The starting design was a 113-residue nanobody (VHH) that had no dependable resting place on its target, a type II toxin-antitoxin system RelE/ParE family toxin from Asticcacaulis. All structures and outcomes here came from computational prediction, and none was tested by experiment.

Target sequence: MKVILSPRALSDLMDIAGYIAADNPRRAVSFTDEIEVRCRKLGDMPSAGLLFDEEAGVRRVTHARYNIYYRINTDHVRILRILHGARQVGEDDI

Starting binder: EVQLVESGGGVVQPGGSLRLSCVASRIPYNFFLMAWYRQTPGNQRDWLATIIGNGNGFYADSVKGRFTVSRDNAKNTVYLQMNSLRPEDTALYYCRDNLLFYWGQGTLVTVSS

Co-folded model of the target and the binder:
């Protein structure tokens, strides 16, 4: 199943990568590689994540202290947000 | 949809040079975190070099001092200049936008005497 980043998820990832790159540019590259691998595994096993918002169909998985929020559509997985795991996240944040 | 196309590969003798190009299909394209990788048969893709938004390049130890990454935003192009090529540099070379999860088809570099 294809995996697609929403504009908000792309902005989230840009912010995270920029934050990491300020101190450790090599880690910024490896982190984004890890996120891609994790997201592609969701394409293979879309139902693996925990339900975060059952009514909206939003699920969540965790990687490296970040939560990846996503929805399963007919022909793709849509990545909605990538947010730090310590952040309190409500349904309106997604 | 953004599409990345690699070119500039070919056959070269040891000690030779090649310049690879990676062209983005949409304009304007903002190269924020772009990387070059290579792959030999039966192995995973190896990271080689990265260029970030301010133009700074970062390199794997295996290519540091021999390879240089650069960009030309007016042409939506990132370059990999490869000098002092060795037979072990023979591989399929890919550019990648690390934020958009896109890989090209790659461009083949063969270094042989």
């Amino acid at each position: 199943m294809k995996v697609i980043l929403s504009p908000r998820a792309l902005s989230d990832l840009m912010d995270i990568a920029g934050y990491i790159a300020a101190d450790n540019p090599r880690r910024a590259v490896s982190f984004t590689d890890e996120i891609e691998v994790r997201c592609r595994k969701l394409g293979d096993m879309p139902s693996a994540g925990l339900l975060f918002d059952e009514e909206a169909g939003v699920r969540r998985v965790t990687h490296a202290r970040y939560n990846i929020y996503y929805r399963i559509n007919t022909d793709h997985v849509r990545i909605l947000r990538i947010l730090h795991g310590a952040r309190q996240v409500g349904e309106d944040d997604i | 949809e953004v599409q990345l196309v690699e070119s500039g590969g070919g056959v070269v003798q040891p000690g030779g040079s090649l310049r690879l190009s990676c062209v983005a299909s949409r304009i304007p394209y903002n190269f924020f975190l772009m990387a070059w990788y290579r792959q030999t048969p039966g192995n995973q893709r190896d990271w080689l070099a990265t260029i970030i938004g301010n133009g700074n390049g970062f390199y794997a130890d295996s290519v540091k001092g021999r390879f240089t990454v650069s960009r030309d935003n007016a042409k939506n192009t990132v370059y990999l200049q490869m000098n002092s090529l060795r037979p072990e540099d023979t591989a399929l070379y890919y550019c990648r936008d690390n934020l958009l999860f896109y890989w090209g088809q790659g461009t083949l570099v063969t270094v042989s005497s």

Residues were numbered sequentially along each chain, so binder positions differ from standard antibody numbering. Each variant was built on the running best and compared with it.

## Variant 1: L33S and R96S

The predicted binding verdict on L33S and R96S was that they worsened the starting design. Small, polar serines replaced a hydrophobic leucine in the binder's CDR1 and a positively charged arginine in its CDR3. Neither design docked reliably, so no contact could explain the loss, and both substitutions were dropped.

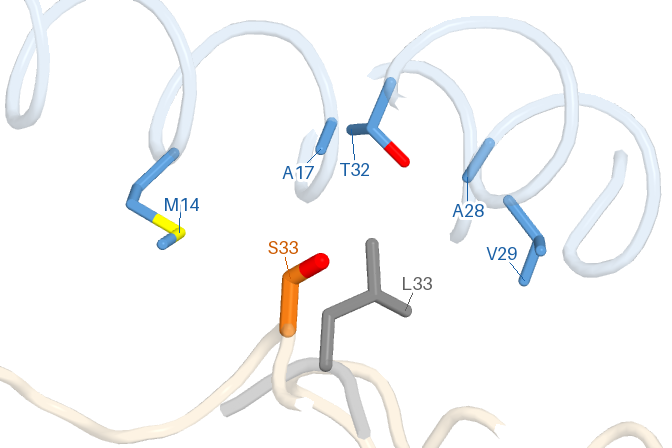
L33S, with the old side chain in gray, the new one in orange, and target residues Met14, Ala17, Ala28, Val29 and Thr32 in blue. Dashes in these pictures mark polar contacts in a single prediction; the description keeps to bonds found in a majority of the models.

## Variant 2: N98T

In terms of predicted binding, N98T was a step backward from the running best. This CDR3 position stayed polar but exchanged an amide for a branched side chain bearing a hydroxyl. The binder's placement remained uncertain, leaving the cause unknown, and Asn98 was kept.

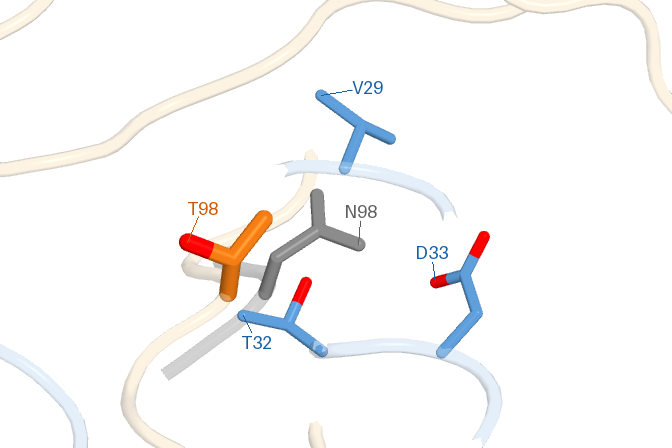
N98T beside target residues Val29, Thr32 and Asp33.

## Variant 3: L100M

When it came to L100M, modelled binding stayed about where it was. Methionine offered CDR3 a more flexible hydrophobic side chain of similar size, but the binder still found no settled position. The starting design remained the running best.

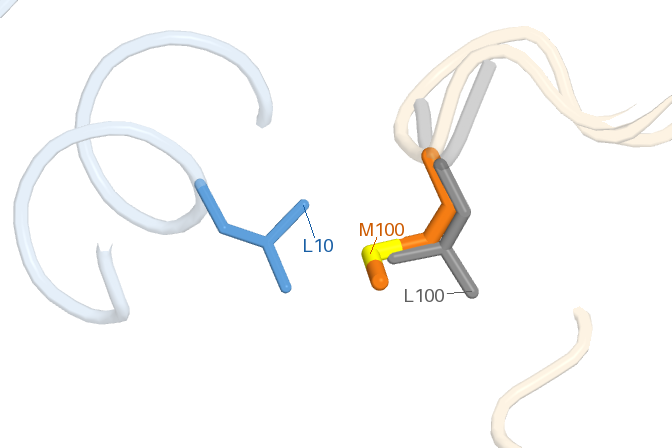
L100M beside target Leu10.

## Variant 4: R96K

Predicted affinity for the R96K variant went up. The previously unplaced binder now adopted a defined pose, with Lys96 in CDR3 forming salt bridges to target Asp33 and Glu36. These acidic residues lay about a helical turn apart, close enough to share a positive partner. Arginine is also positive, so the gain presumably reflected how lysine's slimmer tip fitted there. This variant became the running best.

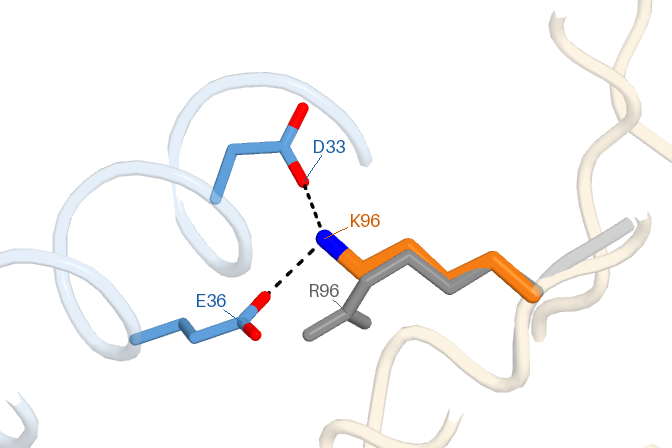
R96K beside target Asp33 and Glu36.

## Variant 5: F32Y and L100G

Carrying F32Y and L100G, the binder was predicted to bind much as before. In CDR1, Phe32 had rested against target Ala17 and Gly18, whereas Tyr32 lay against Met14 and Gly18. In CDR3, removing the Leu100 side chain left only a glancing contact with target Leu10. The changes may each have mattered little, or may have offset one another. Neither was carried forward.

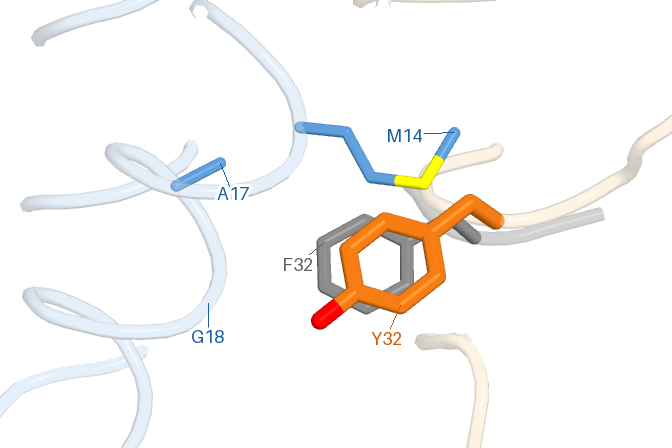
F32Y beside target Met14, Ala17 and Gly18.

## Variant 6: L33M

The computed verdict on L33M was that binding held steady. Leu33 in CDR1 had packed against target Val29 and Thr32, and methionine kept those neighbors while also reaching Ala28. Either hydrophobic side chain seemed to suit this helical surface, and the extra reach brought no evident benefit. Leu33 stayed.

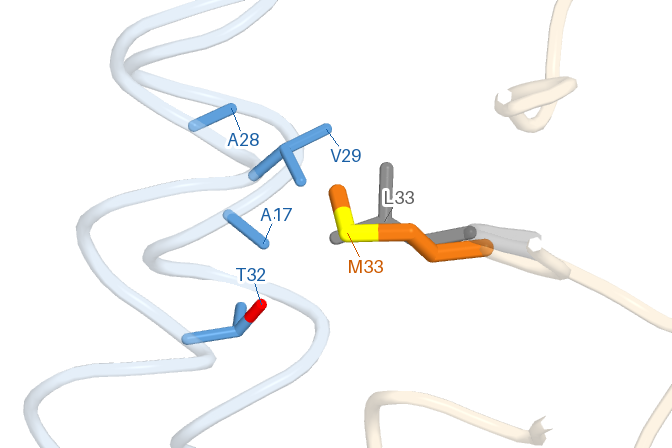
L33M beside target Ala17, Ala28, Val29 and Thr32.

## Variant 7: I52F

For predicted binding, I52F was neither a gain nor a loss relative to the running best. Ile52 in CDR2 had touched target Pro25, and the larger ring settled against Ala21 instead. The binder's framework residue Trp47 picked up target Val29, while its Phe32 let go of Ala17 and Gly18. This looked like an even trade of nonpolar contacts, and Ile52 was retained.

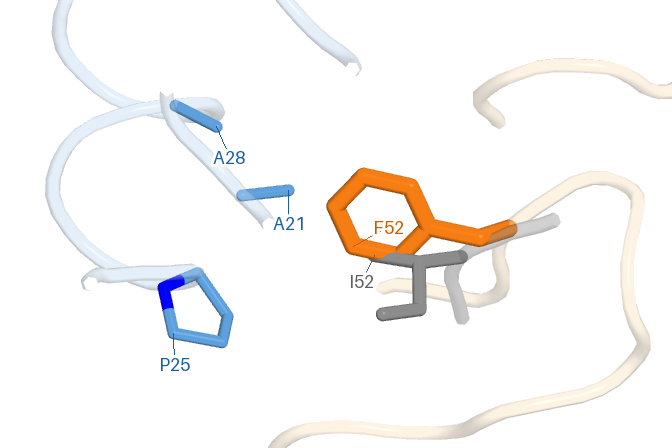
I52F beside target Ala21, Pro25 and Ala28.

## Variant 8: F32N, Y59V and L99Q

With F32N, Y59V and L99Q, modelled binding got worse. The pose shifted: binder residue 32 moved from target Ala17 and Gly18 to Leu10 and Met14, and residue 99 in CDR3 moved from Leu13 and Met14 to Leu10. In CDR2, Val59 lacked the faint contact that Tyr59 had made with target Arg26.

Binder residues Leu33, Trp47 and Phe58 found new packing, but Thr50 left target Val29, Leu100 left Leu10, and Asn98 lost its hydrogen bond to Asp33. Placing polar amides against a hydrophobic patch was a plausible cause, since they give up water without finding good replacement partners. No substitution was tested alone, and all were discarded.

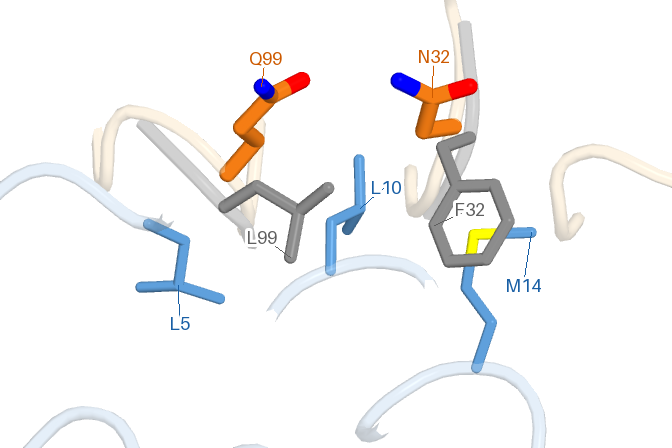
L99Q and F32N beside target Leu5, Leu10 and Met14, with the old binder superimposed on the new pose.

## Variant 9: N30G, F32Y and L99I

Predicted affinity rose for the variant with N30G, F32Y and L99I. The binder's Tyr32 moved off target Ala17, packed against Met14 and Gly18, and formed a hydrogen bond to the Met14 backbone. Ile99 preserved leucine's hydrophobic contact with target Leu13 and Met14, while CDR1 position 30 had no lasting contact before or after. Binder Phe101 gave up its packing against Cys39 and a backbone hydrogen bond to Arg40.

Tyrosine's combination of a ring and a hydroxyl may have helped, but F32Y had also appeared in the neutral variant 5, and the credit could not be divided. All three substitutions entered the running best.

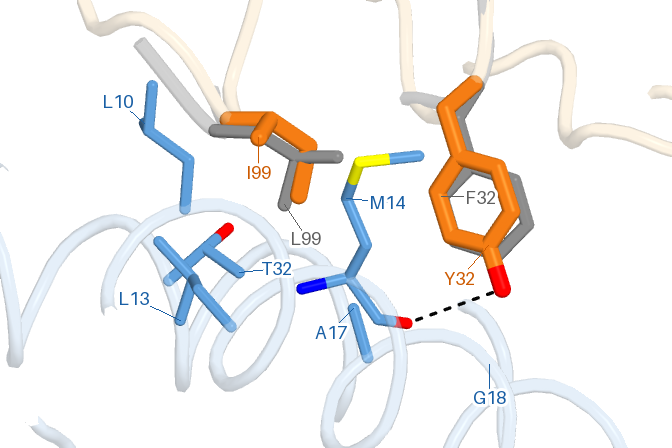
L99I and F32Y beside target Leu10, Leu13, Met14, Ala17, Gly18 and Thr32.

## Variant 10: N98P

Given N98P, the binder was expected to bind far less readily. Asn98 had hydrogen-bonded to target Thr32 and Asp33, whereas proline, which cannot donate a hydrogen bond, only grazed Leu13 and Thr32. The binder's Tyr32 also lost its bond to the Met14 backbone, and Leu33 came away from Val29 and Thr32. Trp47 gained target Val29 and Phe101 gained Cys39, apparently without compensating. In this setting, proline's rigid ring seemed to disturb the fit beyond its own position, and it was rejected.

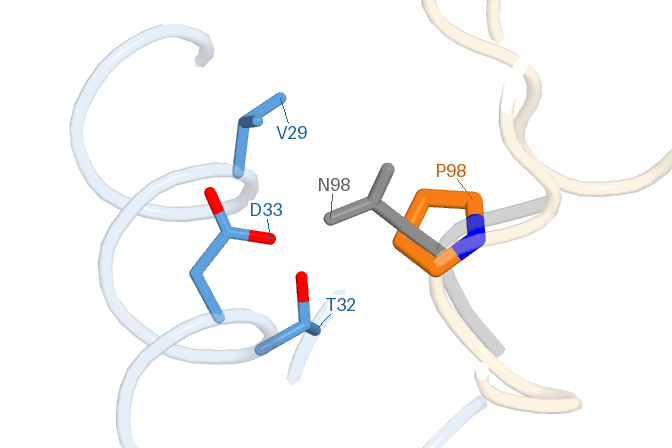
N98P beside target Val29, Thr32 and Asp33.

## Variant 11: L100V and F101A

The predicted verdict on L100V and F101A was that binding worsened sharply. Phe101 in CDR3 had spanned target Leu5, on a strand, and the helical residues Leu13, Ile35 and Glu36; alanine reached only Glu36. Val100 merely brushed target Leu10, which leucine had packed against. Because a variant with glycine at 100 had been tolerated, loss of the aromatic ring was the likelier cause, though this pair could not establish it. Neither substitution was kept.

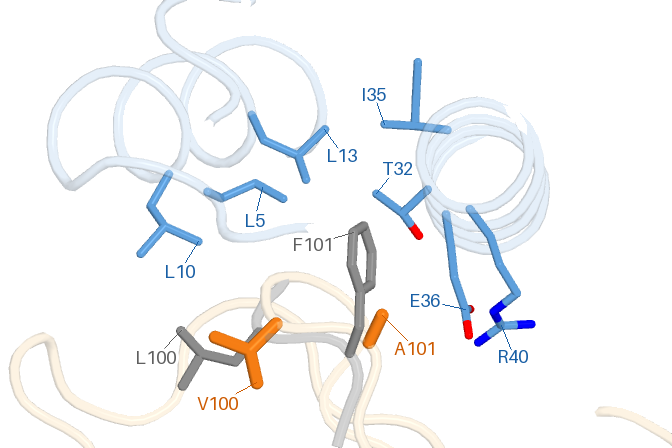
F101A and L100V beside target Leu5, Leu10, Leu13, Thr32, Ile35, Glu36 and Arg40.

## Variant 12: K96R

In terms of computed binding, K96R was a step back from the running best. Arginine formed the same salt bridges to target Asp33 and Glu36, so the contacts did not explain the decline. The result agreed with variant 4, suggesting that side-chain shape mattered here as well as charge. Lys96 stayed.

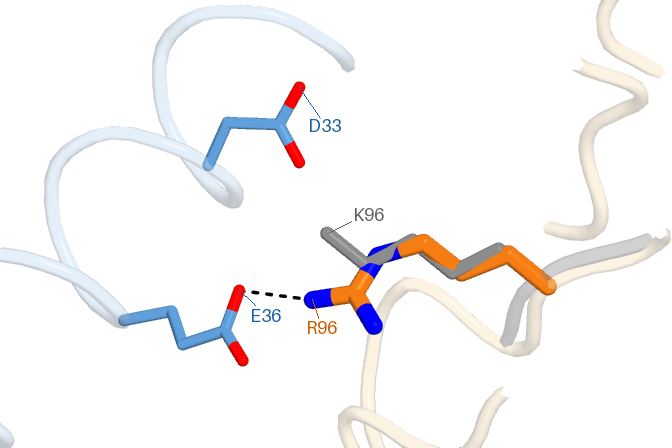
K96R beside target Asp33 and Glu36.

## Variant 13: F58V, K96R and N98P

When F58V, K96R and N98P were combined, predicted binding got much worse. Val58 in CDR2 still packed against target Pro25, as phenylalanine had, and Arg96 kept the salt bridges. Pro98, however, exchanged hydrogen bonds to target Thr32 and Asp33 for marginal contact. The binder's Tyr32 again lost its bond to Met14 and Leu33 left Thr32, although Phe101 gained Cys39. K96R and N98P had each been unfavorable alone on this running best, so little could be inferred about F58V. The set was discarded.

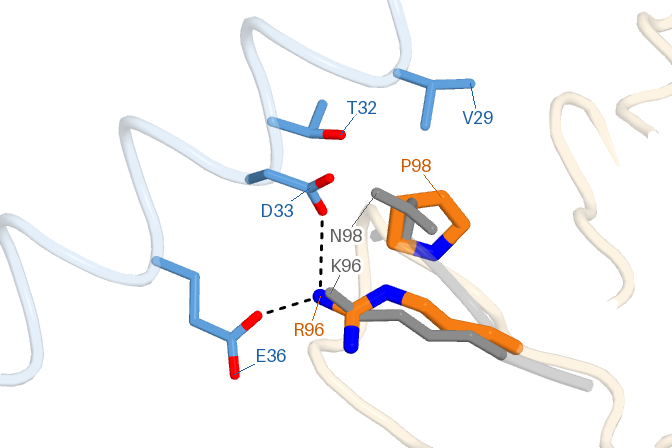
N98P and K96R beside target Val29, Thr32, Asp33 and Glu36.

## Variant 14: T50L and F58G

Predicted affinity for the variant with T50L and F58G went up. In CDR2, Thr50 had contacted target Val29, and the larger, more hydrophobic leucine covered both Val29 and Pro25. Gly58 only skimmed Pro25, where the phenylalanine ring had rested. Binder Trp47 gained Val29, while Leu33 lost Val29 and Thr32. Removing the ring may have made room for Leu50 and Trp47 to meet this nonpolar stretch of helix, but the two effects were not separated. The pair joined the running best.

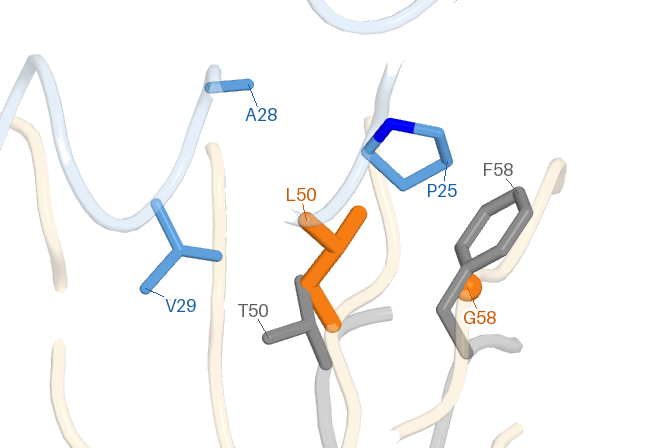
T50L and F58G beside target Pro25, Ala28 and Val29.

## Variant 15: L50N, K96Y and I99V

Bearing L50N, K96Y and I99V, the binder was predicted to engage the target far less readily. It no longer had a reliable pose. The substitutions put a polar group where Leu50 had covered target Pro25 and Val29, removed the charge paired with Asp33 and Glu36, and shortened the side chain facing Leu13 and Met14. Any of these could have contributed, and none was adopted.

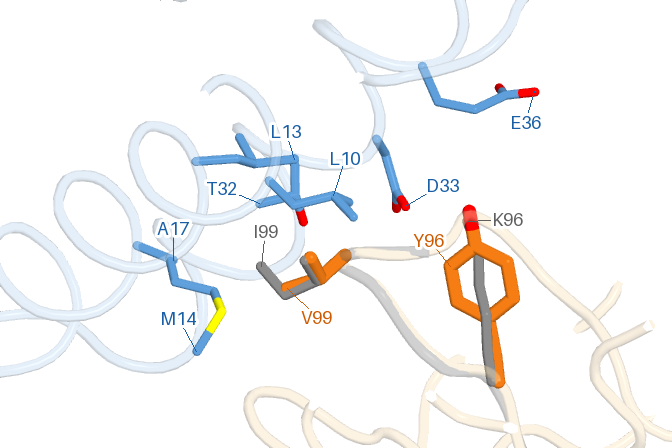
I99V and K96Y beside target Leu10, Leu13, Met14, Ala17, Thr32, Asp33 and Glu36.

## Variant 16: N98P

The modelled verdict on N98P, now made alongside Leu50 and Gly58, was that binding improved. Asparagine's hydrogen bonds to target Thr32 and Asp33 were lost again, but this time Pro98 packed properly against Thr32. Binder Ile99 gained target Leu10, while Ile52 lost Ala21 and Phe101 lost Thr32.

Only T50L and F58G distinguished this design from variant 10, so the value of proline depended on CDR2. Those substitutions may have seated the binder in a way that suited a stiffer CDR3. Pro98 was carried into the running best.

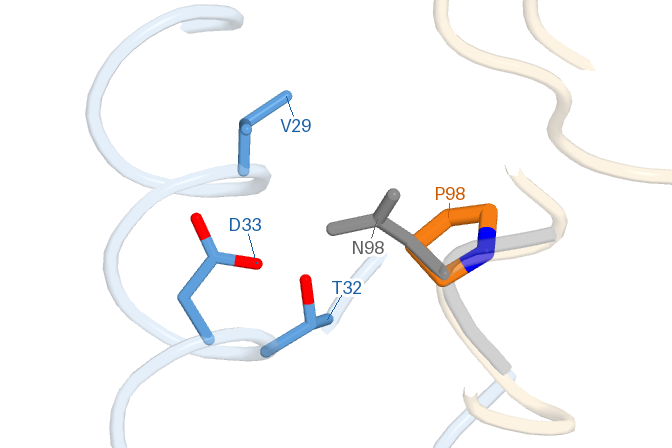
N98P beside target Val29, Thr32 and Asp33.

## Variant 17: G58V

For predicted binding, G58V was a large step backward from the running best. Valine turned glycine's slight contact with target Pro25 into real packing, but binder Trp47 lost its own contact with Pro25. Binder Tyr32 gained Gly18, and Phe101 gained a backbone hydrogen bond to Arg40, so added contacts were a poor guide here. Valine may have crowded Trp47 away from the helix or strained a backbone shape that glycine allowed. Gly58 was retained.

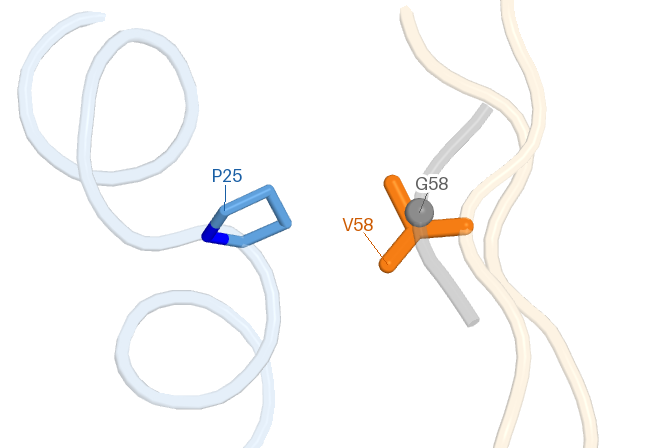
G58V beside target Pro25.

## Variant 18: F101L

When it came to F101L, computed binding got far worse. Phe101 had packed against target Leu5, Leu13, Ile35 and Glu36, and with leucine the binder could no longer be placed with confidence. Leucine is also hydrophobic, so the site appeared to need the size or flat shape of the ring, consistent with variant 11. Phe101 stayed.

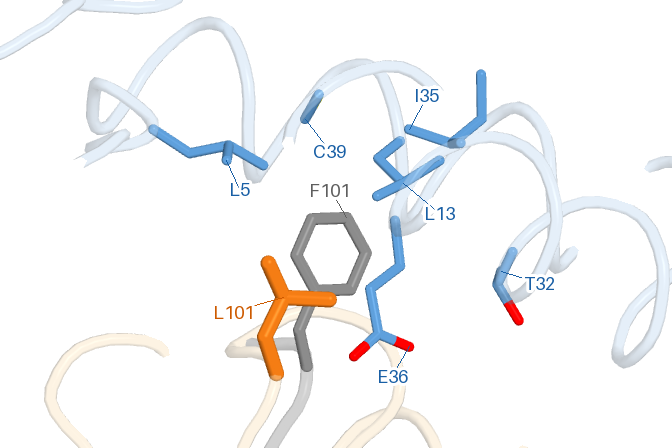
F101L beside target Leu5, Leu13, Thr32, Ile35, Glu36 and Cys39.

## What the target favored

The overall best was variant 16, which carried N30G, F32Y, T50L, F58G, R96K, N98P and L99I. It had a confidently modelled interface and was predicted to bind far better than the starting design.

Final binder: EVQLVESGGGVVQPGGSLRLSCVASRIPYGFYLMAWYRQTPGNQRDWLALIIGNGNGGYADSVKGRFTVSRDNAKNTVYLQMNSLRPEDTALYYCKDPILFYWGQGTLVTVSS

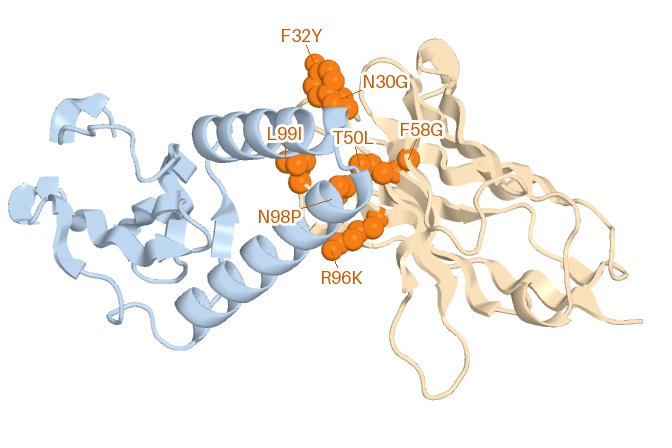
The whole final complex, with the target in pale blue, the binder in pale orange and the side chains that differ from the start as orange spheres.

The predictions favored a largely hydrophobic binder surface against the target's helices, with a well-placed positive charge. CDR3 carried much of it. Lysine at 96 paired with target Asp33 and Glu36, and phenylalanine at 101 covered Leu5, Leu13, Ile35 and Glu36. Hydrophobic Ile99 met target Leu10, Leu13 and Met14, while Leu100, seemingly a more forgiving position, added to the cover of Leu10.

Around target Pro25 and Val29, the predictions favored leucine at binder position 50 together with glycine at 58. The framework contributed too, with Trp47 against Pro25, Arg26 and Val29, and Tyr37 hydrogen-bonded to Asp33. In CDR1, Tyr29 and Tyr32 lay against target Met14, and Leu33 against Ala17.

The models disfavored arginine at 96, smaller side chains at 101 and valine in place of Gly58. Variants with polar amides at 32, 50 or 99 also fared poorly, though always with other substitutions present. Proline at 98, packed against target Thr32, was favored only once Leu50 and Gly58 were in place; without them, the predictions preferred a hydrogen-bonding asparagine.